Recognition of a PAS domain S-box protein by a nanobody

The starting design was a 123-residue nanobody directed at a PAS domain S-box protein from Enterobacterales.

Target sequence, possibly one domain of the protein: MEITLQHFLMTLGDAVVISDVSGNITLWNAAAERLFGFTQAQALGASLDIIIPEKYRQRHWTGYGNTMHNRMTKYHASLLRVPAVKQDGSLISIAFTVALLPGIKKEDSLIVAIIRDDTANFNEHKKG

Starting nanobody: QVQLQESGGGLVQPGGSLRLSCAASGFTVRSFTMNWVRQAPGEGREWVSSIENRDGRIYYADSVKGRFTIARDNVKNTLYLLMDSLKSDDTAVYYCARKIGTSDNLDEHTLSWGQGTQVTVSS

Backbone model:
């Protein structure tokens, strides 16, 4: 049995978000729709700003630019945790890993994020 | 639902001016690179102008540079094309288009666009 990439991405439980050198979304799977509230039609072509709370955007874009310029992520497979914003404006906590897909030219490079909701875990650690 | 609705076209004399509007619904115009594309009868699609999402950088085709102005109103969620010094060569259907793909192609994999508005420049 052969599995198409589209079928694989649409069945995953974790969100998959891919973005280009400018930080525009090029892939947004079904789990990303469930997690963030934006449909694929709403997300494709959008800036990653749509899921980044405004006060964190500068830090995000600095790191994003360094990764794309250097064609190297300092995070490798490390699990990152940050706040994110959903379509309805609500805040969630996400846990994710990132990978760089280098292109032949720097402008062809992509960043892949594999993401899950971390809000319940984050809230549990605040009980203290 | 994602929708784009163009308006403001019409018949104008050479040297005249028009303002095209594109009302967007189902998405925020500021979050996308937005484009104007035109198509004259019997011809292929021609890119006219773009405004990028984050930094708002603006680009024009050489054929319209200095005469056309792209703008967006984030409060009204509307894209505009202000056209001055119109020429008969500007006669076309004008489409508002939201960039959804990564290439420079003018197809449905790359752009999501509305129904268009007719601009006719007649002497």
């Amino acid at each position: 049995m052969e599995i198409t990439l589209q079928h694989f991405l649409m069945t995953l439980g974790d969100a998959v978000v891919i973005s280009d050198v400018s930080g525009n979304i090029t892939l947004w799977n079904a789990a990303a729709e469930r997690l963030f509230g934006f449909t694929q039609a709403q997300a494709l072509g959008a800036s990653l700003d749509i899921i980044i709370p405004e006060k964190y955007r500068q830090r995000h874009w600095t790191g994003y630019g360094n990764t794309m310029h250097n064609r190297m992520t300092k995070y490798h497979a490390s699990l990152l945790r940050v706040p994110a914003v959903k379509q309805d404006g609500s805040l969630i906590s996400i846990a994710f890993t990132v990978a760089l897909l280098p292109g032949i030219k720097k402008e062809d490079s992509l960043i892949v994020a594999i993401i899950r909701d971390d809000t319940a875990n984050f809230n549990e650690h605040k009980k203290g | 639902q994602v929708q784009l609705q163009e308006s403001g076209g019409g018949l104008v004399q050479p040297g005249g001016s028009l303002r095209l509007s594109c009302a967007a619904s189902g998405f925020t115009v500021r979050s996308f690179t937005m484009n104007w594309v035109r198509q004259a009868p019997g011809e292929g699609r021609e890119w006219v102008s773009s405004i990028e999402n984050r930094d708002g950088r603006i680009y024009y085709a050489d054929s319209v540079k200095g005469r056309f102005t792209i703008a967006r109103d984030n409060v009204k969620n509307t894209l505009y094309l202000l056209m001055d010094s119109l020429k008969s060569d500007d006669t076309a259907v004008y489409y508002c288009a939201r960039k959804i793909g990564t290439s420079d192609n003018l197809d449905e994999h790359t752009l999501s666009w509305g129904q268009g508005t007719q601009v006719t420049v007649s002497s």

All structures were modelled, and each change's effect on binding was computed rather than measured. Residues are numbered sequentially along each chain, not by an antibody scheme.

All three binding loops of the nanobody met the target. In CDR1, the backbone of G26 hydrogen-bonded to target Q42, S31 formed a backbone-to-backbone hydrogen bond with target S47, and F32 lay against target G45 and A46. In CDR2, N53 hydrogen-bonded to target N24, while R54 bonded to the backbone of target S22 and rested against target S47, D49 and W61. In CDR3, R98 bonded to the backbone of target A41, I100 met target L44, and T102 met target T26. Framework residue V2 also touched target A41.

1. The first candidate combined F32L, N53D, R54S and I100F, and its predicted affinity was much lower than that of the starting design. It could not be placed reliably on the target. The replacements altered two hydrophobic contacts along target L44 to A46 and two residues hydrogen-bonded to target N24 and S22, so the loss could not be assigned to any one.

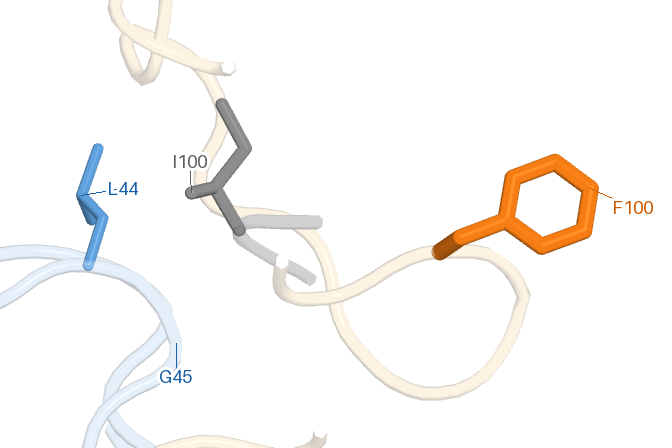
I100F laid onto the earlier pose, with the old side chain in gray, the new one in orange, and target L44 and G45 in blue. Each close-up shows one of several predicted models, with close polar atoms joined by dashes; the text follows the consensus of the predictions, so the two can differ.

2. F32S, made alone, gave a much poorer predicted binder than the start. The phenyl ring had covered target G45 and A46, small residues that let a flat group approach the backbone closely. Serine probably left this patch uncovered, although no dependable complex emerged to show it.

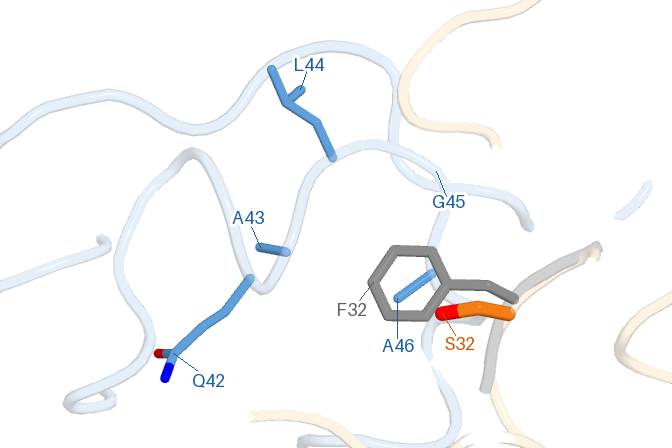
F32S beside the target stretch from Q42 to A46.

3. With E52D, T102L, N105E and H109A, the nanobody was expected to be a far weaker binder, and its position on the target became uncertain. Of the replaced residues, only T102 had made a steady contact, with target T26. Leucine may have fitted poorly there, or the other replacements may have disturbed the loops.

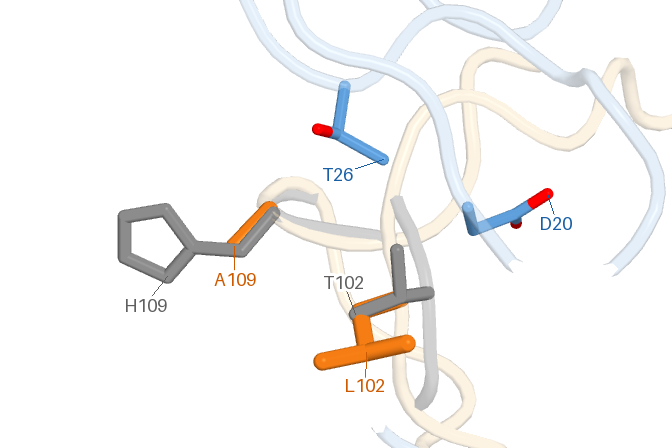
T102L and H109A superimposed on the earlier pose, with target D20 and T26.

4. S31V lowered predicted affinity. Valine kept the backbone hydrogen bond to target S47 and added a hydrophobic contact with target I50, so the contacts did not explain the decline. The starting sequence remained the best design so far.

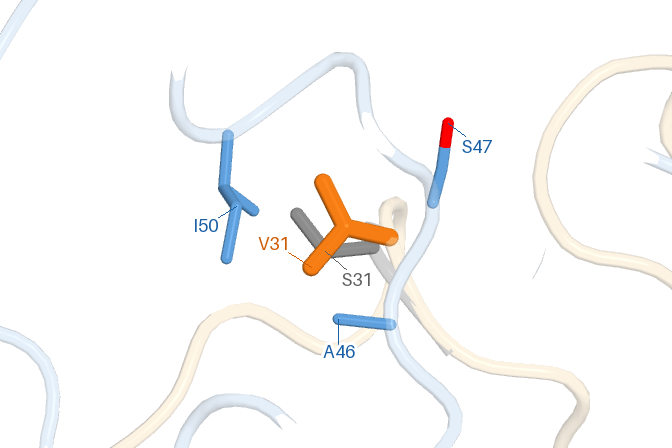
S31V near target A46, S47 and I50.

5. T33I made predicted affinity much higher. Threonine had no steady partner on the target, and isoleucine only grazed target N24, too little to explain so large a gain. The more hydrophobic, still β-branched side chain may have helped to settle the neighboring binding residues. This candidate became the best design so far.

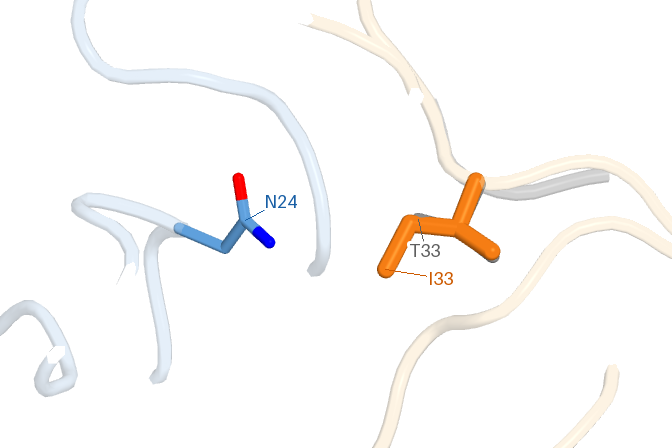
T33I next to target N24.

6. R54Y, R98I, K99R and I100M, added to the T33I design, produced a far poorer predicted binder with no well-defined placement. In the parent, K99 and I100 only brushed target L44 and G45, whereas the two arginines hydrogen-bonded to the target backbone at S22 and A41. Loss of those bonds was a plausible cause, though not one this candidate isolated.

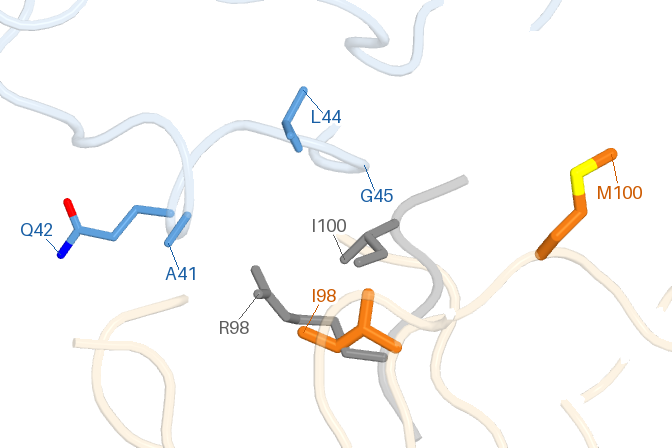
I100M and R98I laid onto the earlier pose, with target A41, Q42, L44 and G45.

7. The I33Y candidate was expected to be a much weaker binder than the T33I design. Isoleucine had lightly touched target N24, and with tyrosine no reliable complex was obtained. The position seemed to suit a compact aliphatic group and perhaps had no room for a ring.

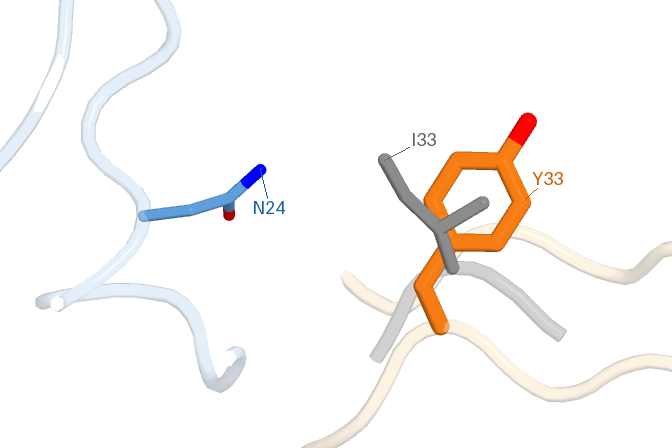
I33Y next to target N24.

8. After R98F, predicted affinity was far lower. Arginine had reached the backbone of target A41 with a long, flexible side chain ending in hydrogen-bond donors. Phenylalanine has no such donors, which may explain why the candidate found no settled position.

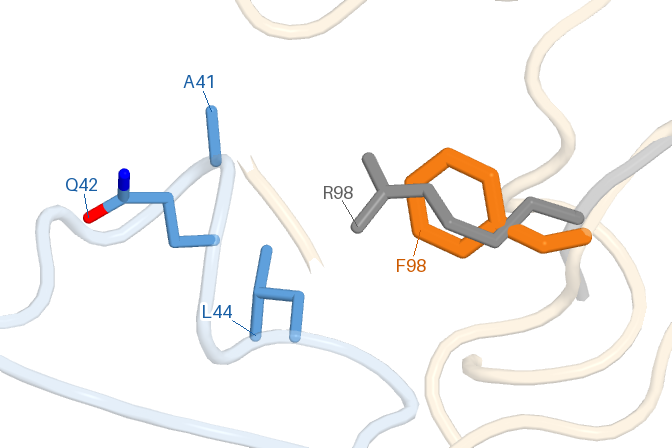
R98F superimposed on the earlier pose, near target A41, Q42 and L44.

9. G26A gave a better predicted binder. The backbone hydrogen bond to target Q42 was present before and after, so the contacts offered no explanation. Alanine restricts the backbone more than glycine does and may have steadied CDR1. The best design so far now carried G26A and T33I.

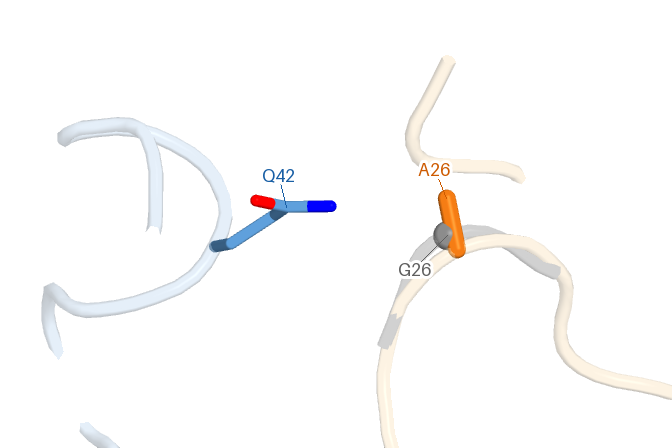
G26A beside target Q42.

10. On that background, R98Q left predicted affinity much lower, and the binding geometry became uncertain. Glutamine can donate hydrogen bonds, but it is shorter than arginine and uncharged. Together with R98F, this suggested that the bond to the backbone of target A41 depended on arginine's reach or charge.

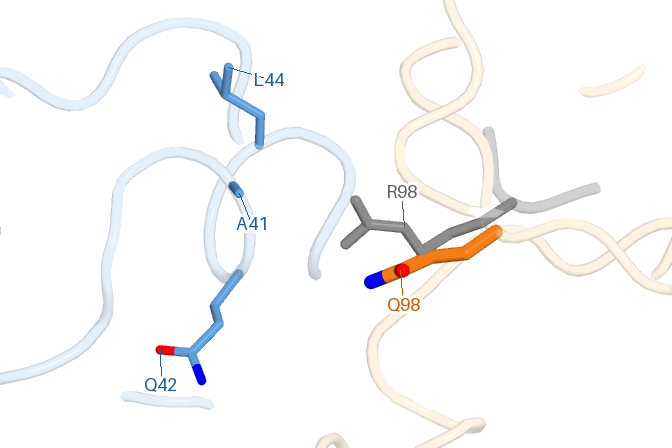
R98Q with target A41, Q42 and L44.

11. N53S yielded a far poorer predicted binder, whose contacts could not be assigned with confidence. Asparagine had hydrogen-bonded to target N24, a natural partner because amides both donate and accept. The shorter serine, although polar, probably could not span the same gap.

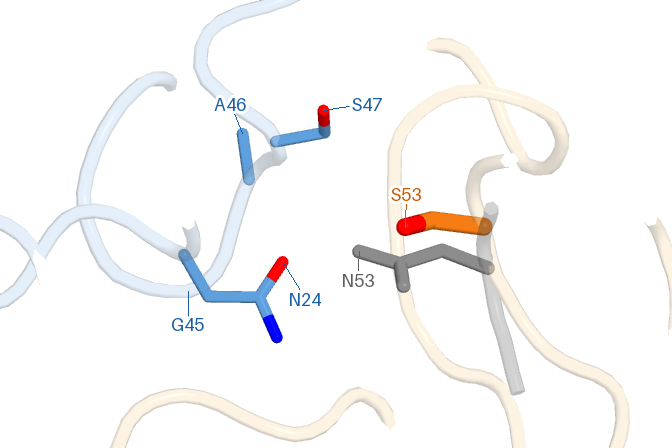
N53S with target N24, G45, A46 and S47.

12. R54H was expected to make the nanobody a much weaker binder. In the best design so far, arginine hydrogen-bonded to the backbone of target S22 and lay against target W61. Histidine, shorter and mostly neutral, seemed unable to fill both roles, and the candidate had no convincing fit.

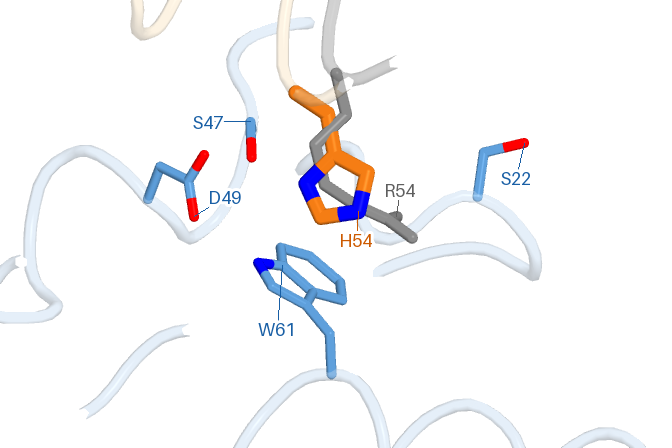
R54H among target S22, S47, D49 and W61.

13. A26N, S31Y, I33L and R54A together gave much lower predicted affinity and no trustworthy placement. Alanine removed the side chain that had engaged target S22 and W61, a likely contributor given R54H. The effects of the CDR1 replacements, near target Q42, S47 and N24, could not be read separately.

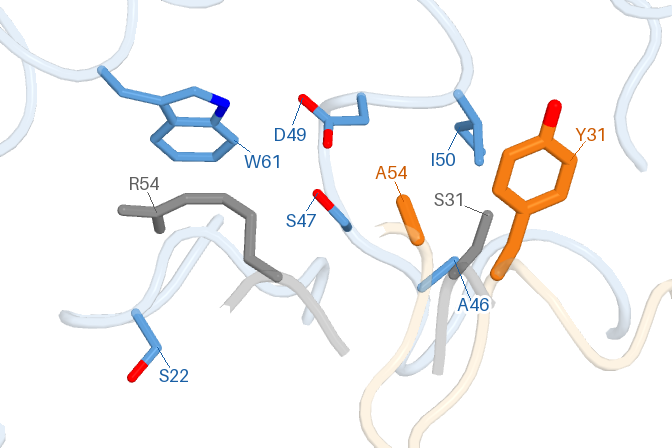
S31Y and R54A with target S22, S47, D49, I50 and W61.

14. The F32T candidate was a much poorer predicted binder, and its orientation on the target was unresolved. Like serine, threonine put a small hydroxyl-bearing group where the ring had been, and presumably covered too little of target G45 and A46.

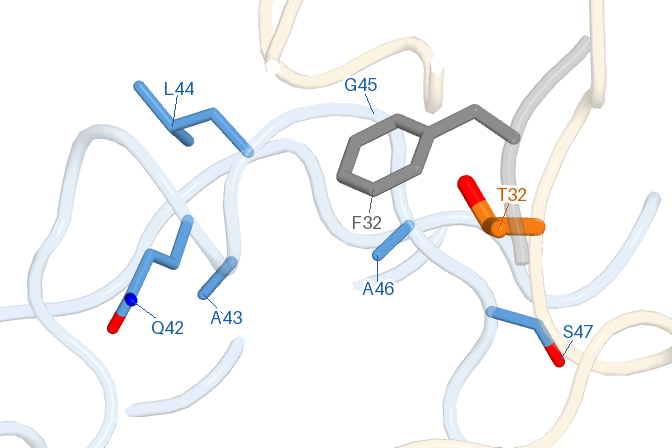
F32T along target Q42 to S47.

15. Predicted affinity was far lower with F32L, now made on its own. Leucine preserved hydrophobic character, yet the nanobody could no longer be positioned with confidence. The surface at target G45 and A46 apparently favored a flat ring over a branched aliphatic group.

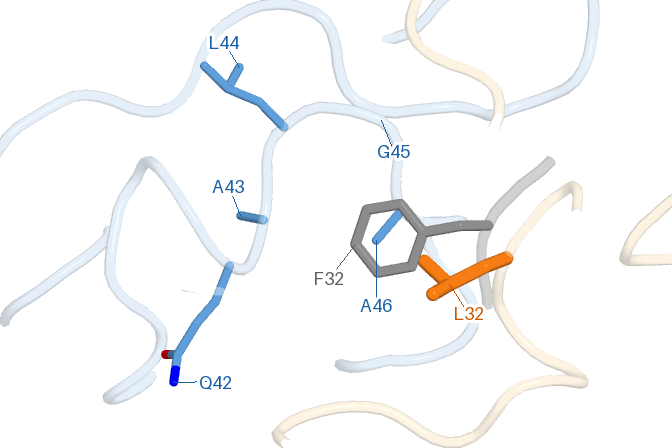
F32L facing target Q42 to A46.

16. A candidate carrying A26G, S31F, H109A and L111Y was expected to be a stronger binder than the design with G26A and T33I. F31 kept the backbone bond to target S47 and spread its ring over target D49 and I50. The restored G26 still bonded to target Q42, and positions 109 and 111 had no steady target contact before or after. Elsewhere, binder I100 settled against target L44, and binder R30 came near target R57, a potentially repulsive pairing. The ring, broader than the valine tried earlier, was a plausible source of the gain, but no candidate isolated it. All four replacements were carried forward.

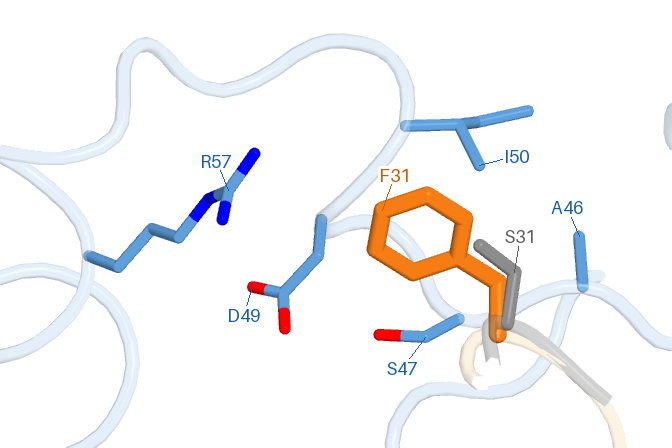
S31F with target A46, S47, D49, I50 and R57.

17. F32Q lowered predicted affinity relative to that design. Glutamine stayed against target A46 but lost target G45, and a new hydrogen bond from binder R98 to the backbone of target L44 evidently did not compensate. The decline was milder than with serine, threonine or leucine, perhaps because glutamine fitted better or because the new background was more tolerant.

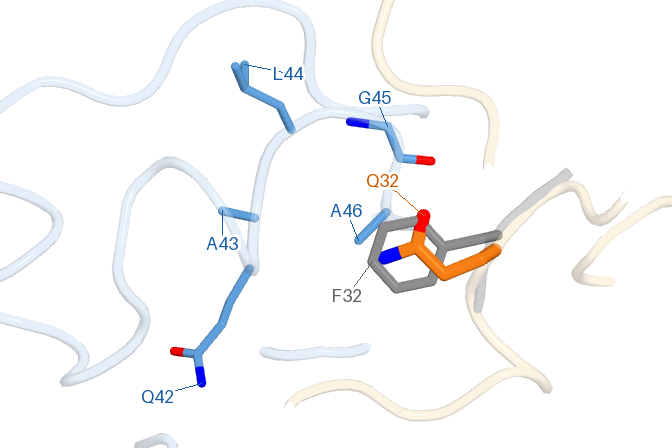
F32Q beside target Q42 to A46.

Candidate 16 was the best design overall, a far better predicted binder than the start, with a confidently modelled interface. It differed from the start by S31F, T33I, H109A and L111Y.

Final nanobody: QVQLQESGGGLVQPGGSLRLSCAASGFTVRFFIMNWVRQAPGEGREWVSSIENRDGRIYYADSVKGRFTIARDNVKNTLYLLMDSLKSDDTAVYYCARKIGTSDNLDEATYSWGQGTQVTVSS

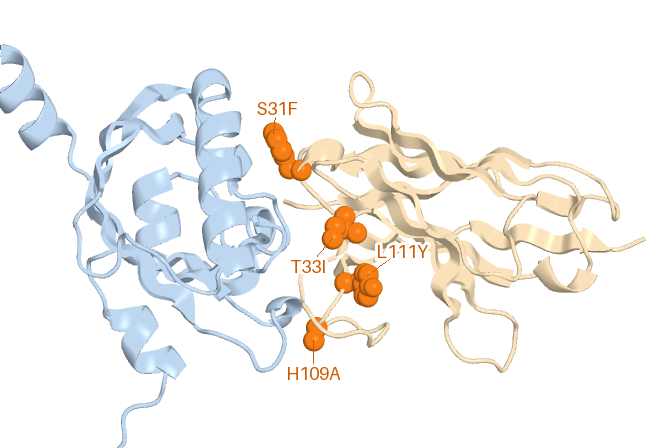
The final complex, with the target in pale blue, the nanobody in pale orange, and the side chains that differ from the start as orange spheres.

For this target, the predictions favored a binder that covered the stretch from A41 to I50 and hydrogen-bonded to its backbone. On the binder, they favored the flat ring of F32 over target G45 and A46, the amide of N53 opposite target N24, and long arginines at 54 and 98 reaching the target backbone at S22 and A41. Isoleucine at 33 gave the largest predicted gain despite scant contact. Binder positions 26 and 31 supplied backbone hydrogen bonds: glycine or alanine served at 26, and phenylalanine at 31 was favored as part of a combination. Binder I100 and T102 rested on target L44 and T26 but were never varied alone.

The predictions disfavored valine at 31, tyrosine at 33, and every replacement tried at 32, 53, 54 and 98, where keeping only the general polarity or hydrophobicity of the side chain was not enough.